User: What is the target, and where is its site?

Expert: It is a DUF4259 domain-containing protein from Sebaldella, possibly just one domain. The site is mostly helical and rich in aspartate and glutamate, with some hydrophobic side chains among them. All structures and outcomes here are computed, and none rests on a binding measurement.

User: Here is the target: MGAWGVRALDSDEGLDVFDEFTDYCIENDEIKMGDLLEHFKETGFLPEKPEEIDFLYDHTVMVLAELLEEYHKNGKVIINYENDDDEDIEEEITNISFDKENVSFLIEQISDILKPKDEMHETYELWEDSDSFQEWKEHNLVLLKTLKEIKDNL

And the starting minibinder, of 91 residues: NEVERRIRKLEKRLERAREEFEELEEENEELIKEDKRARYNFKRMSSLLNLREIVIELAKKNPDRIEVYEEKFEKFSEKFEKLFEEAKAMQ

Predicted starting complex, target first:
């Protein structure tokens, strides 16, 4: 649950995912979504098996969708990091590629997150009891709509 | 009152779990840097601490539902302890 907003990027878990995304971007010349998803499986931010799905994994999916939405709208994602000389770097990531399979995965996972009483995805139950539930739900429904538009244009 | 006391008990349990986690994380600092699976397991434990804190916050806002939140807290605590003991066994 976000400490300061309803986006996954507005939470500690989401920022952990974003930090790993940032590290990936620093280390790779091309950002292919399929390779990025495999990287997240290897580092433990995505499950290898469906029964391992949990709150952290839900944040990985939501953050990736939020970043893809940003990329779609702006043609870029902004990352921030400190280089070896302790300088703050702001970098524009403009080389993200993805296919219909990648987007379908995100759509499927976010759709599952939004199902009431889905015991695998505990995120819905935790937000349902919060004051911000309707805002959170609407945010993710808009995200789903955007992902479907992206998929339809591929 | 009784609900407030039950919430304080959960808070104390979470505080202890955080202290134990921080100690374990410090003991495994190099492993976490070098091993992708270790990093994942520690991130999962950290998330389970955050989930217990979230449950406590929800209990404070919805005290009539304290039993629901206690049950969720226990579920997250059990998952945490399993990962915690597995990490200790690898030392």
């Amino acid at each position: 649950m976000g400490a300061w907003g309803v986006r996954a990027l507005d939470s500690d878990e989401g920022l952990d995912v974003f930090d790993e995304f940032t590290d990936y971007c620093i280390e790779n010349d091309e950002i292919k979504m399929g390779d990025l998803l495999e990287h997240f499986k290897e580092t433990g931010f995505l499950p290898e098996k469906p029964e391992e799905i949990d709150f952290l994994y839900d944040h990985t999916v939501m953050v990736l969708a939020e970043l893809l939405e940003e990329y779609h709208k702006n043609g870029k994602v902004i990352i921030n990091y400190e280089n070896d000389d302790d300088e703050d770097i702001e970098e524009e990531i403009t080389n993200i590629s993805f296919d219909k399979e990648n987007v379908s995965f995100l759509i499927e996972q976010i759709s599952d997150i939004l199902k009431p009483k889905d015991e695998m995805h505990e995120t819905y139950e935790l937000w349902e009891d919060s004051d911000s539930f309707q805002e959170w739900k609407e945010h993710n429904l808009v995200l789903l709509k955007t992902l479907k538009e992206i998929k339809d244009n591929l | 009152n009784e609900v407030e006391r039950r919430i304080r008990k959960l808070e104390k349990r979470l505080e202890r779990a955080r202290e134990e986690f921080e100690e374990l994380e410090e003991e495994n600092e190099e492993l976490i840097k070098e091993d992708k699976r270790a990093r994942y397991n520690f991130k999962r434990m950290s998330s389970l601490l955050n989930l217990r804190e979230i449950v406590i916050e929800l209990a404070k806002k919805n005290p009539d539902r304290i039993e629901v939140y206690e049950e969720k807290f226990e579920k997250f605590s059990e998952k945490f302890e399993k990962l915690f003991e597995e990490a200790k066994a690898m030392q």

The first trial is R39I+I54V, both in binder helix 2. R39 grazes target E20, and I54 rests on target M1.

Expert: The pair ranks about level with the start, which remains the incumbent. I39 has no steady partner, while V54 still meets M1, suggesting that a smaller hydrophobic residue can serve there.

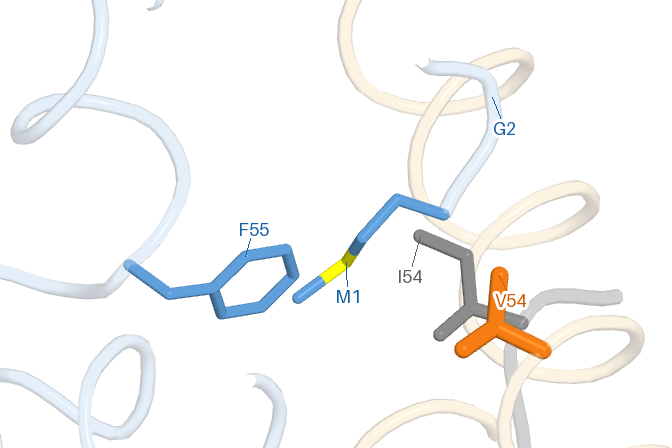
I54V beside target M1, G2 and F55, with the old side chain gray, the new one orange and target residues blue, as in all close-ups. Here and below, any dashes link polar atoms that lie close in one sampled model; only those that persist from model to model count as bonds in the text.

User: What about L58P? This helix 2 leucine lies against target D129 and S130.

Expert: It is a large predicted loss, and the binder cannot be placed reliably. Proline lacks a backbone NH and may distort the helix here, besides removing the leucine's packing.

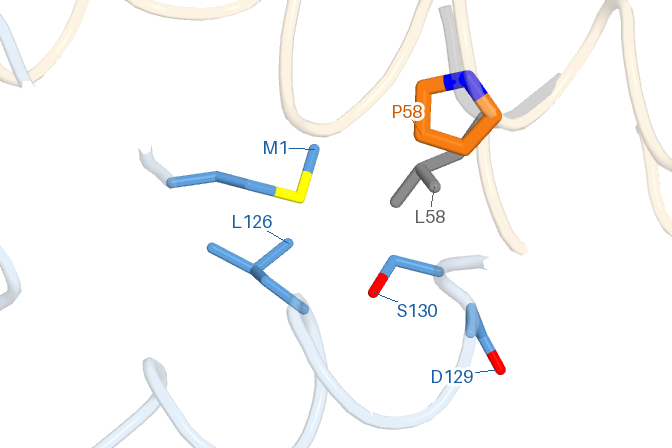
L58P laid onto the earlier pose, near target M1, L126, D129 and S130.

User: And I54R, at the residue touching target M1?

Expert: That is predicted to weaken binding, and the pose becomes uncertain. A long, charged side chain probably suits this hydrophobic spot poorly.

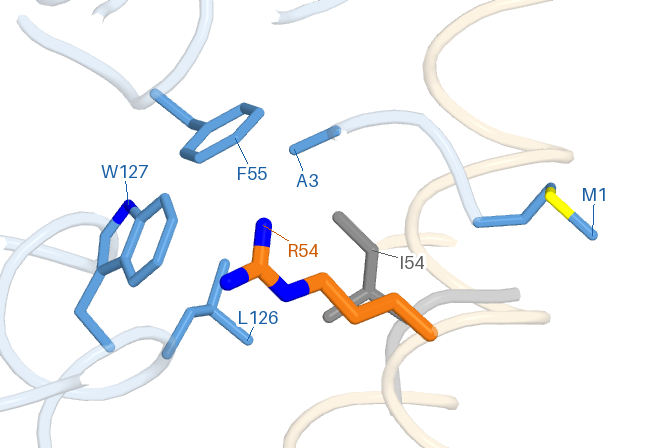
I54R with target M1, A3, F55, L126 and W127.

User: Next is Y40Q+R65S. Y40, in helix 2, touches target G44, and R65, in a loop, forms a salt bridge with target D129.

Expert: The ranking is essentially unchanged. Q40 meets target G44 and F45, while S65 loses the bridge. New contacts elsewhere, including binder R37 pairing with target E48, may compensate.

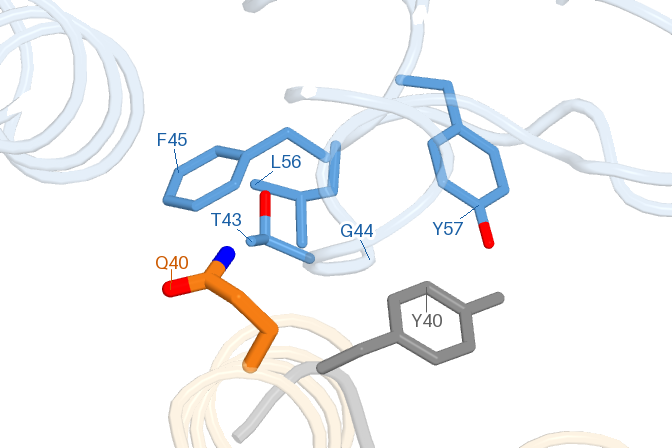
Y40Q with target T43, G44, F45, L56 and Y57.

User: How does Y40H+K75M fare? Y40 sits on target G44, and K75, in helix 3, pairs with target E122.

Expert: It is computed to be about neutral. H40 packs against target G44 and F45 and hydrogen-bonds to the G44 backbone. M75 leans on E122 without a charge, so neither original side chain looks essential.

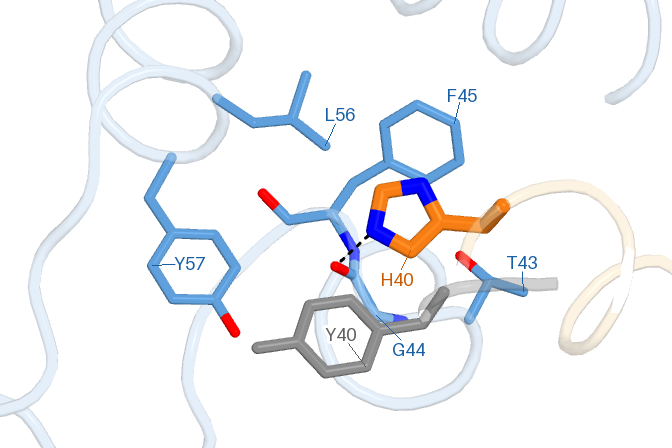
Y40H among target T43, G44, F45, L56 and Y57.

User: What if K75Q alone replaces that partner of target E122?

Expert: No real change in affinity is expected. Q75 only brushes E122, which suggests the salt bridge adds little.

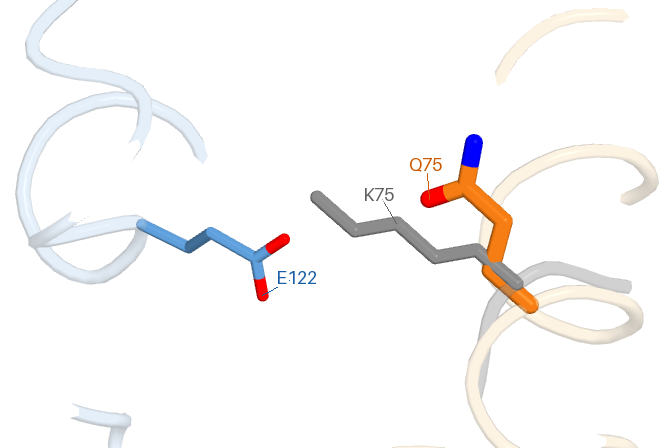
K75Q beside target E122.

User: And K43S? In helix 2, K43 lies against target D16 and forms a salt bridge with it.

Expert: It ranks about the same. S43 makes only glancing contact with target D16, F45 and L56. Binder Y40 now reaches target L56, and binder E57 hydrogen-bonds to the target M1 backbone, perhaps offsetting the lost bridge.

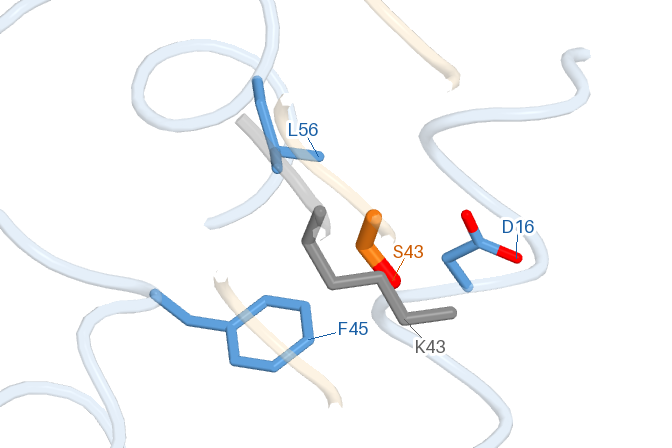
K43S with target D16, F45 and L56.

User: Now S47D+K75Y. S47, in helix 2, touches target L56, and K75 pairs with target E122.

Expert: Together they are computed to be unfavorable, with no dependable pose. Aspartate may be unwelcome beside a leucine on an acidic surface, but the bulky tyrosine could also be responsible.

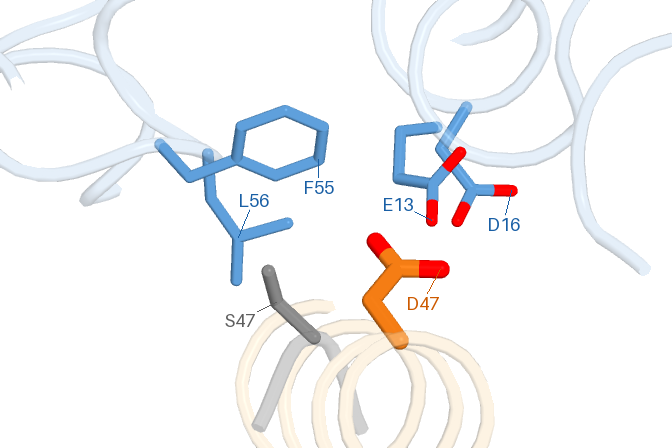
S47D with target E13, D16, F55 and L56.

User: What about S47K+L51F? These helix 2 neighbors rest on target L56 and F55, respectively.

Expert: This variant ranks lower, and its placement is unclear. Both side chains grow, so crowding is plausible, though neither mutation is isolated.

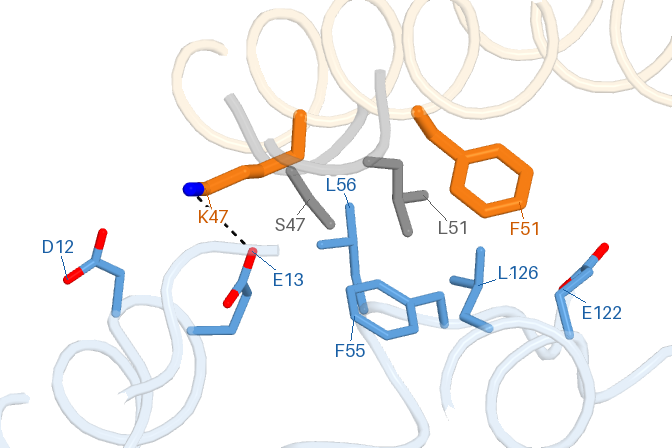
S47K+L51F with target D12, E13, F55, L56, E122 and L126.

User: Then K43E+Y69L. K43 pairs with target D16, and Y69, in helix 3, hydrogen-bonds to target D129.

Expert: They are expected to reduce affinity sharply, and no convincing complex emerges. Glutamate could repel D16, and leucine cannot make the tyrosine's hydrogen bond. Either or both may matter.

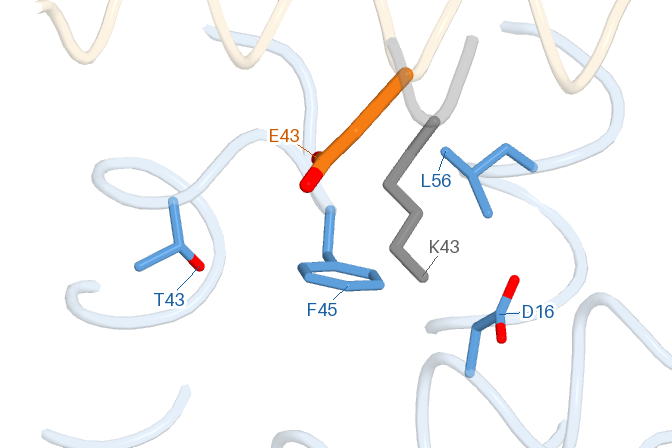
K43E near target D16, T43, F45 and L56.

User: And S47G+Y69V, where S47 meets target L56 and Y69 bonds to target D129?

Expert: The predicted loss is large, again without a trustworthy pose. Glycine may loosen the helix. Both steep drops involving Y69 remove its hydroxyl, which hints at its importance, but each includes another mutation.

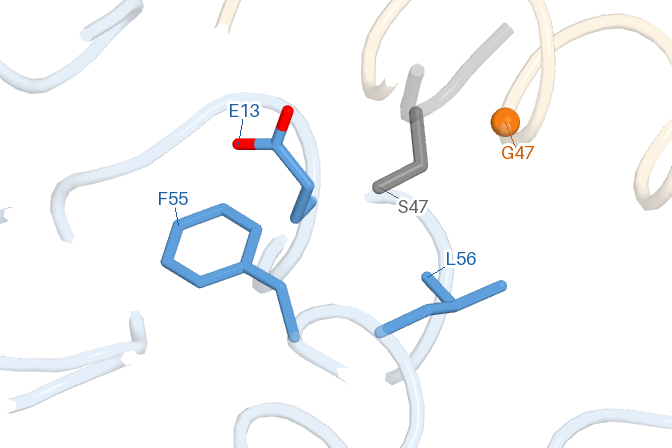
S47G near target E13, F55 and L56.

User: What does V55I do? This helix 2 valine just grazes target L126.

Expert: It leaves the ranking about where it is, so the start is still the incumbent. I55 also scarcely reaches L126, probably too peripheral to matter, although binder F76 now packs there.

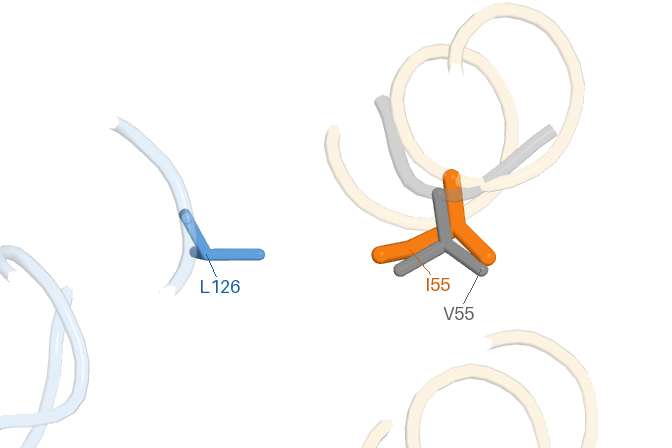
V55I beside target L126.

User: How about K43I, at the lysine paired with target D16?

Expert: It is predicted to strengthen binding and becomes the incumbent. I43 keeps the packing against D16 without the bridge. Binder R39 now pairs with target D23, binder Y40 touches target T43, and binder E57 bonds to the target M1 backbone. With target F45 and L56 nearby, this position may prefer hydrophobic bulk, which serine does not supply.

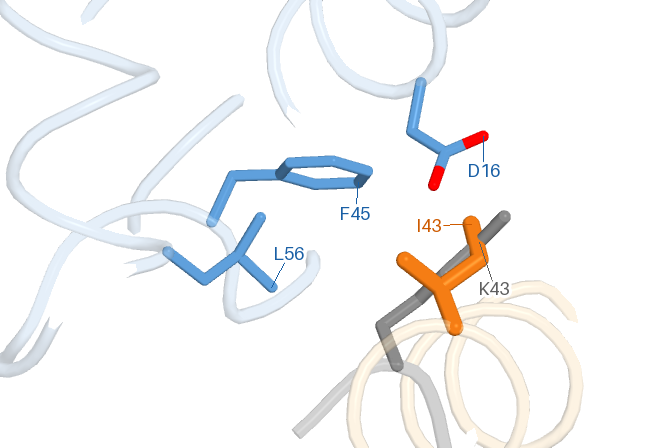
K43I with target D16, F45 and L56.

User: Next, Y40G+R44H, both in helix 2. In the incumbent, Y40 contacts target T43, G44, F45 and L56 and bonds to the G44 backbone. R44 pairs with target D54.

Expert: This is a large predicted gain, and the new incumbent. G40 hardly touches the target, but H44 hydrogen-bonds to target D54 and the G44 backbone and packs against D54, L56 and Y57. Binder I43 also reaches target L56, I54 reaches target L126, and K72 pairs with target E122. Removing the tyrosine may let the histidine settle in, though their contributions cannot be separated.

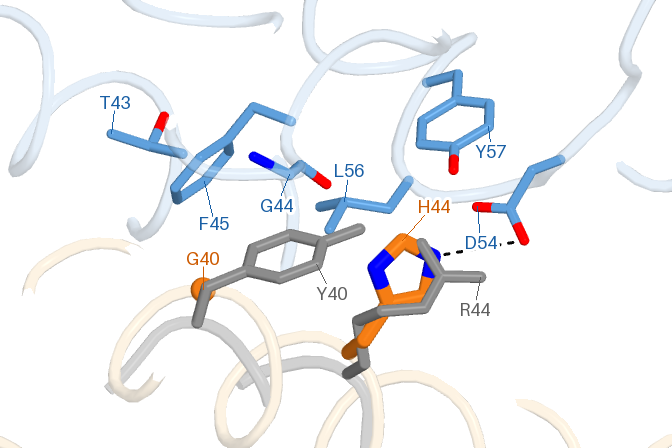
Y40G+R44H with target T43, G44, F45, D54, L56 and Y57.

User: What about L51P, at the leucine resting on target F55?

Expert: It ranks far below the incumbent and has no reliable pose. Proline may strain helix 2 in this sequence, though no contacts are available to support that.

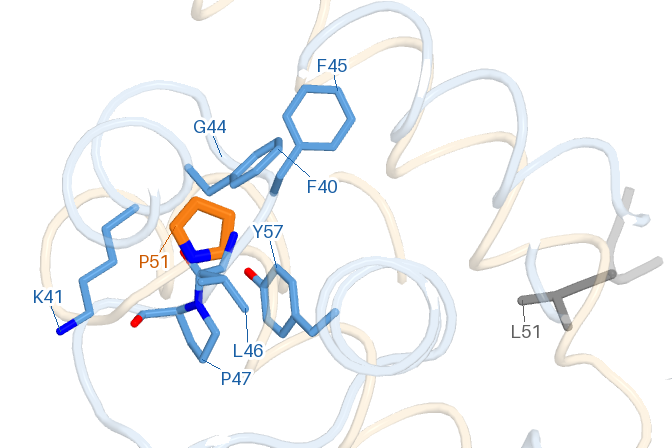
L51P laid onto the earlier pose, with target F40, K41, G44, F45, L46, P47 and Y57.

User: And R37E+I54R? R37, in helix 2, hydrogen-bonds to the backbone of target K41 and E42. I54 now packs against target M1, G2 and L126.

Expert: The pair is computed to be strongly unfavorable. E37 only skims target E42 and T43, and R54 only skims target A3, L126 and W127. Other contacts vanish, including binder I43 with target L56. I54R alone already ranks lower in the starting design, and a glutamate near target E42 may add repulsion.

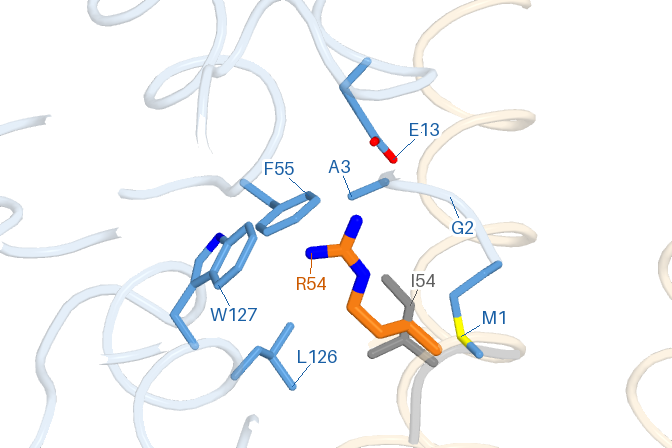
I54R with target M1, G2, A3, E13, F55, L126 and W127.

User: What about S46K+L51P? S46, in helix 2, has no steady partner, and L51 lies on target F55.

Expert: The pair is expected to enhance affinity and becomes the incumbent. K46 forms a salt bridge with target D16, and P51 packs against F55. Binder S47 shifts from target E13 to L56, N50 bonds to target D12, and K79 to the target I53 backbone, while E57 loses its bond to target M1. Since L51P alone ranks far lower on the same background, K46 appears to make the difference, perhaps by anchoring the helix. That does not show that proline itself helps.

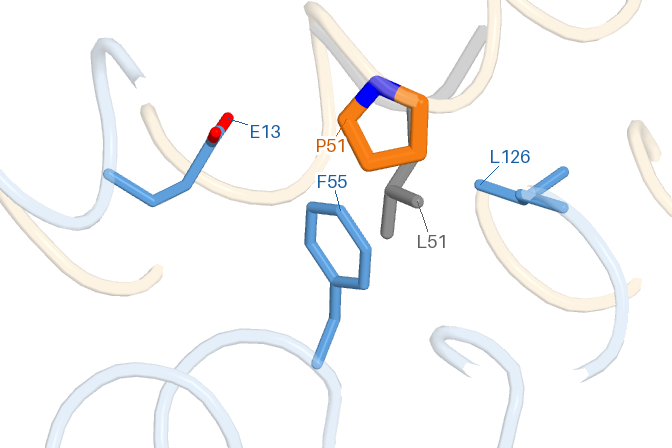
L51P with target E13, F55 and L126.

User: Which design is best overall?

Expert: The one carrying Y40G+K43I+R44H+S46K+L51P, which ranks far higher than the start and has a confidently predicted interface.

Its sequence is: NEVERRIRKLEKRLERAREEFEELEEENEELIKEDKRARGNFIHMKSLLNPREIVIELAKKNPDRIEVYEEKFEKFSEKFEKLFEEAKAMQ

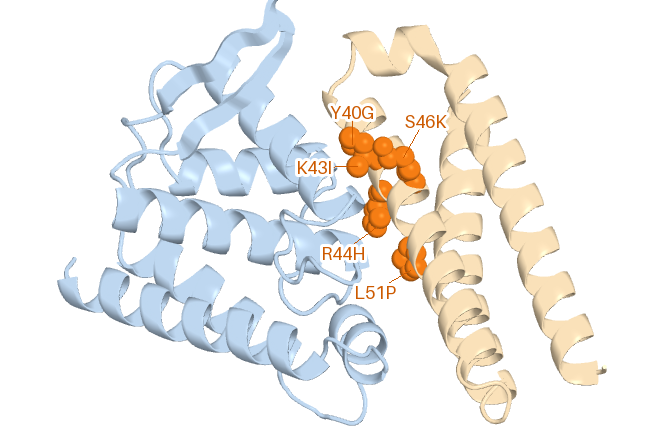
The whole final complex, with the target pale blue, the binder pale orange and side chains that differ from the start as orange spheres.

User: So what does this target want from a binder?

Expert: The predictions favor hydrophobic contacts flanked by positive and polar side chains. Binder I43 packs against target D16 and F45, while I54, L58 and F76 cover target M1, L126, D129 and F55. Histidine at binder position 44, with glycine at 40, fits against target D54, L56 and Y57, and a small serine at 47 sits on L56.

Around these, binder K46 pairs with target D16, and K36, R39, K61, R65, K72 and K79 meet other target carboxylates. Binder R37, N50 and Y69 supply hydrogen bonds. Not every salt bridge matters, as K75 shows.

The predictions argue against arginine at binder position 54, proline at 58, and proline at 51 without K46. More tentatively, because the evidence comes from paired mutations, they disfavor acidic residues at 37, 43 and 47 and the replacement of S47 or Y69.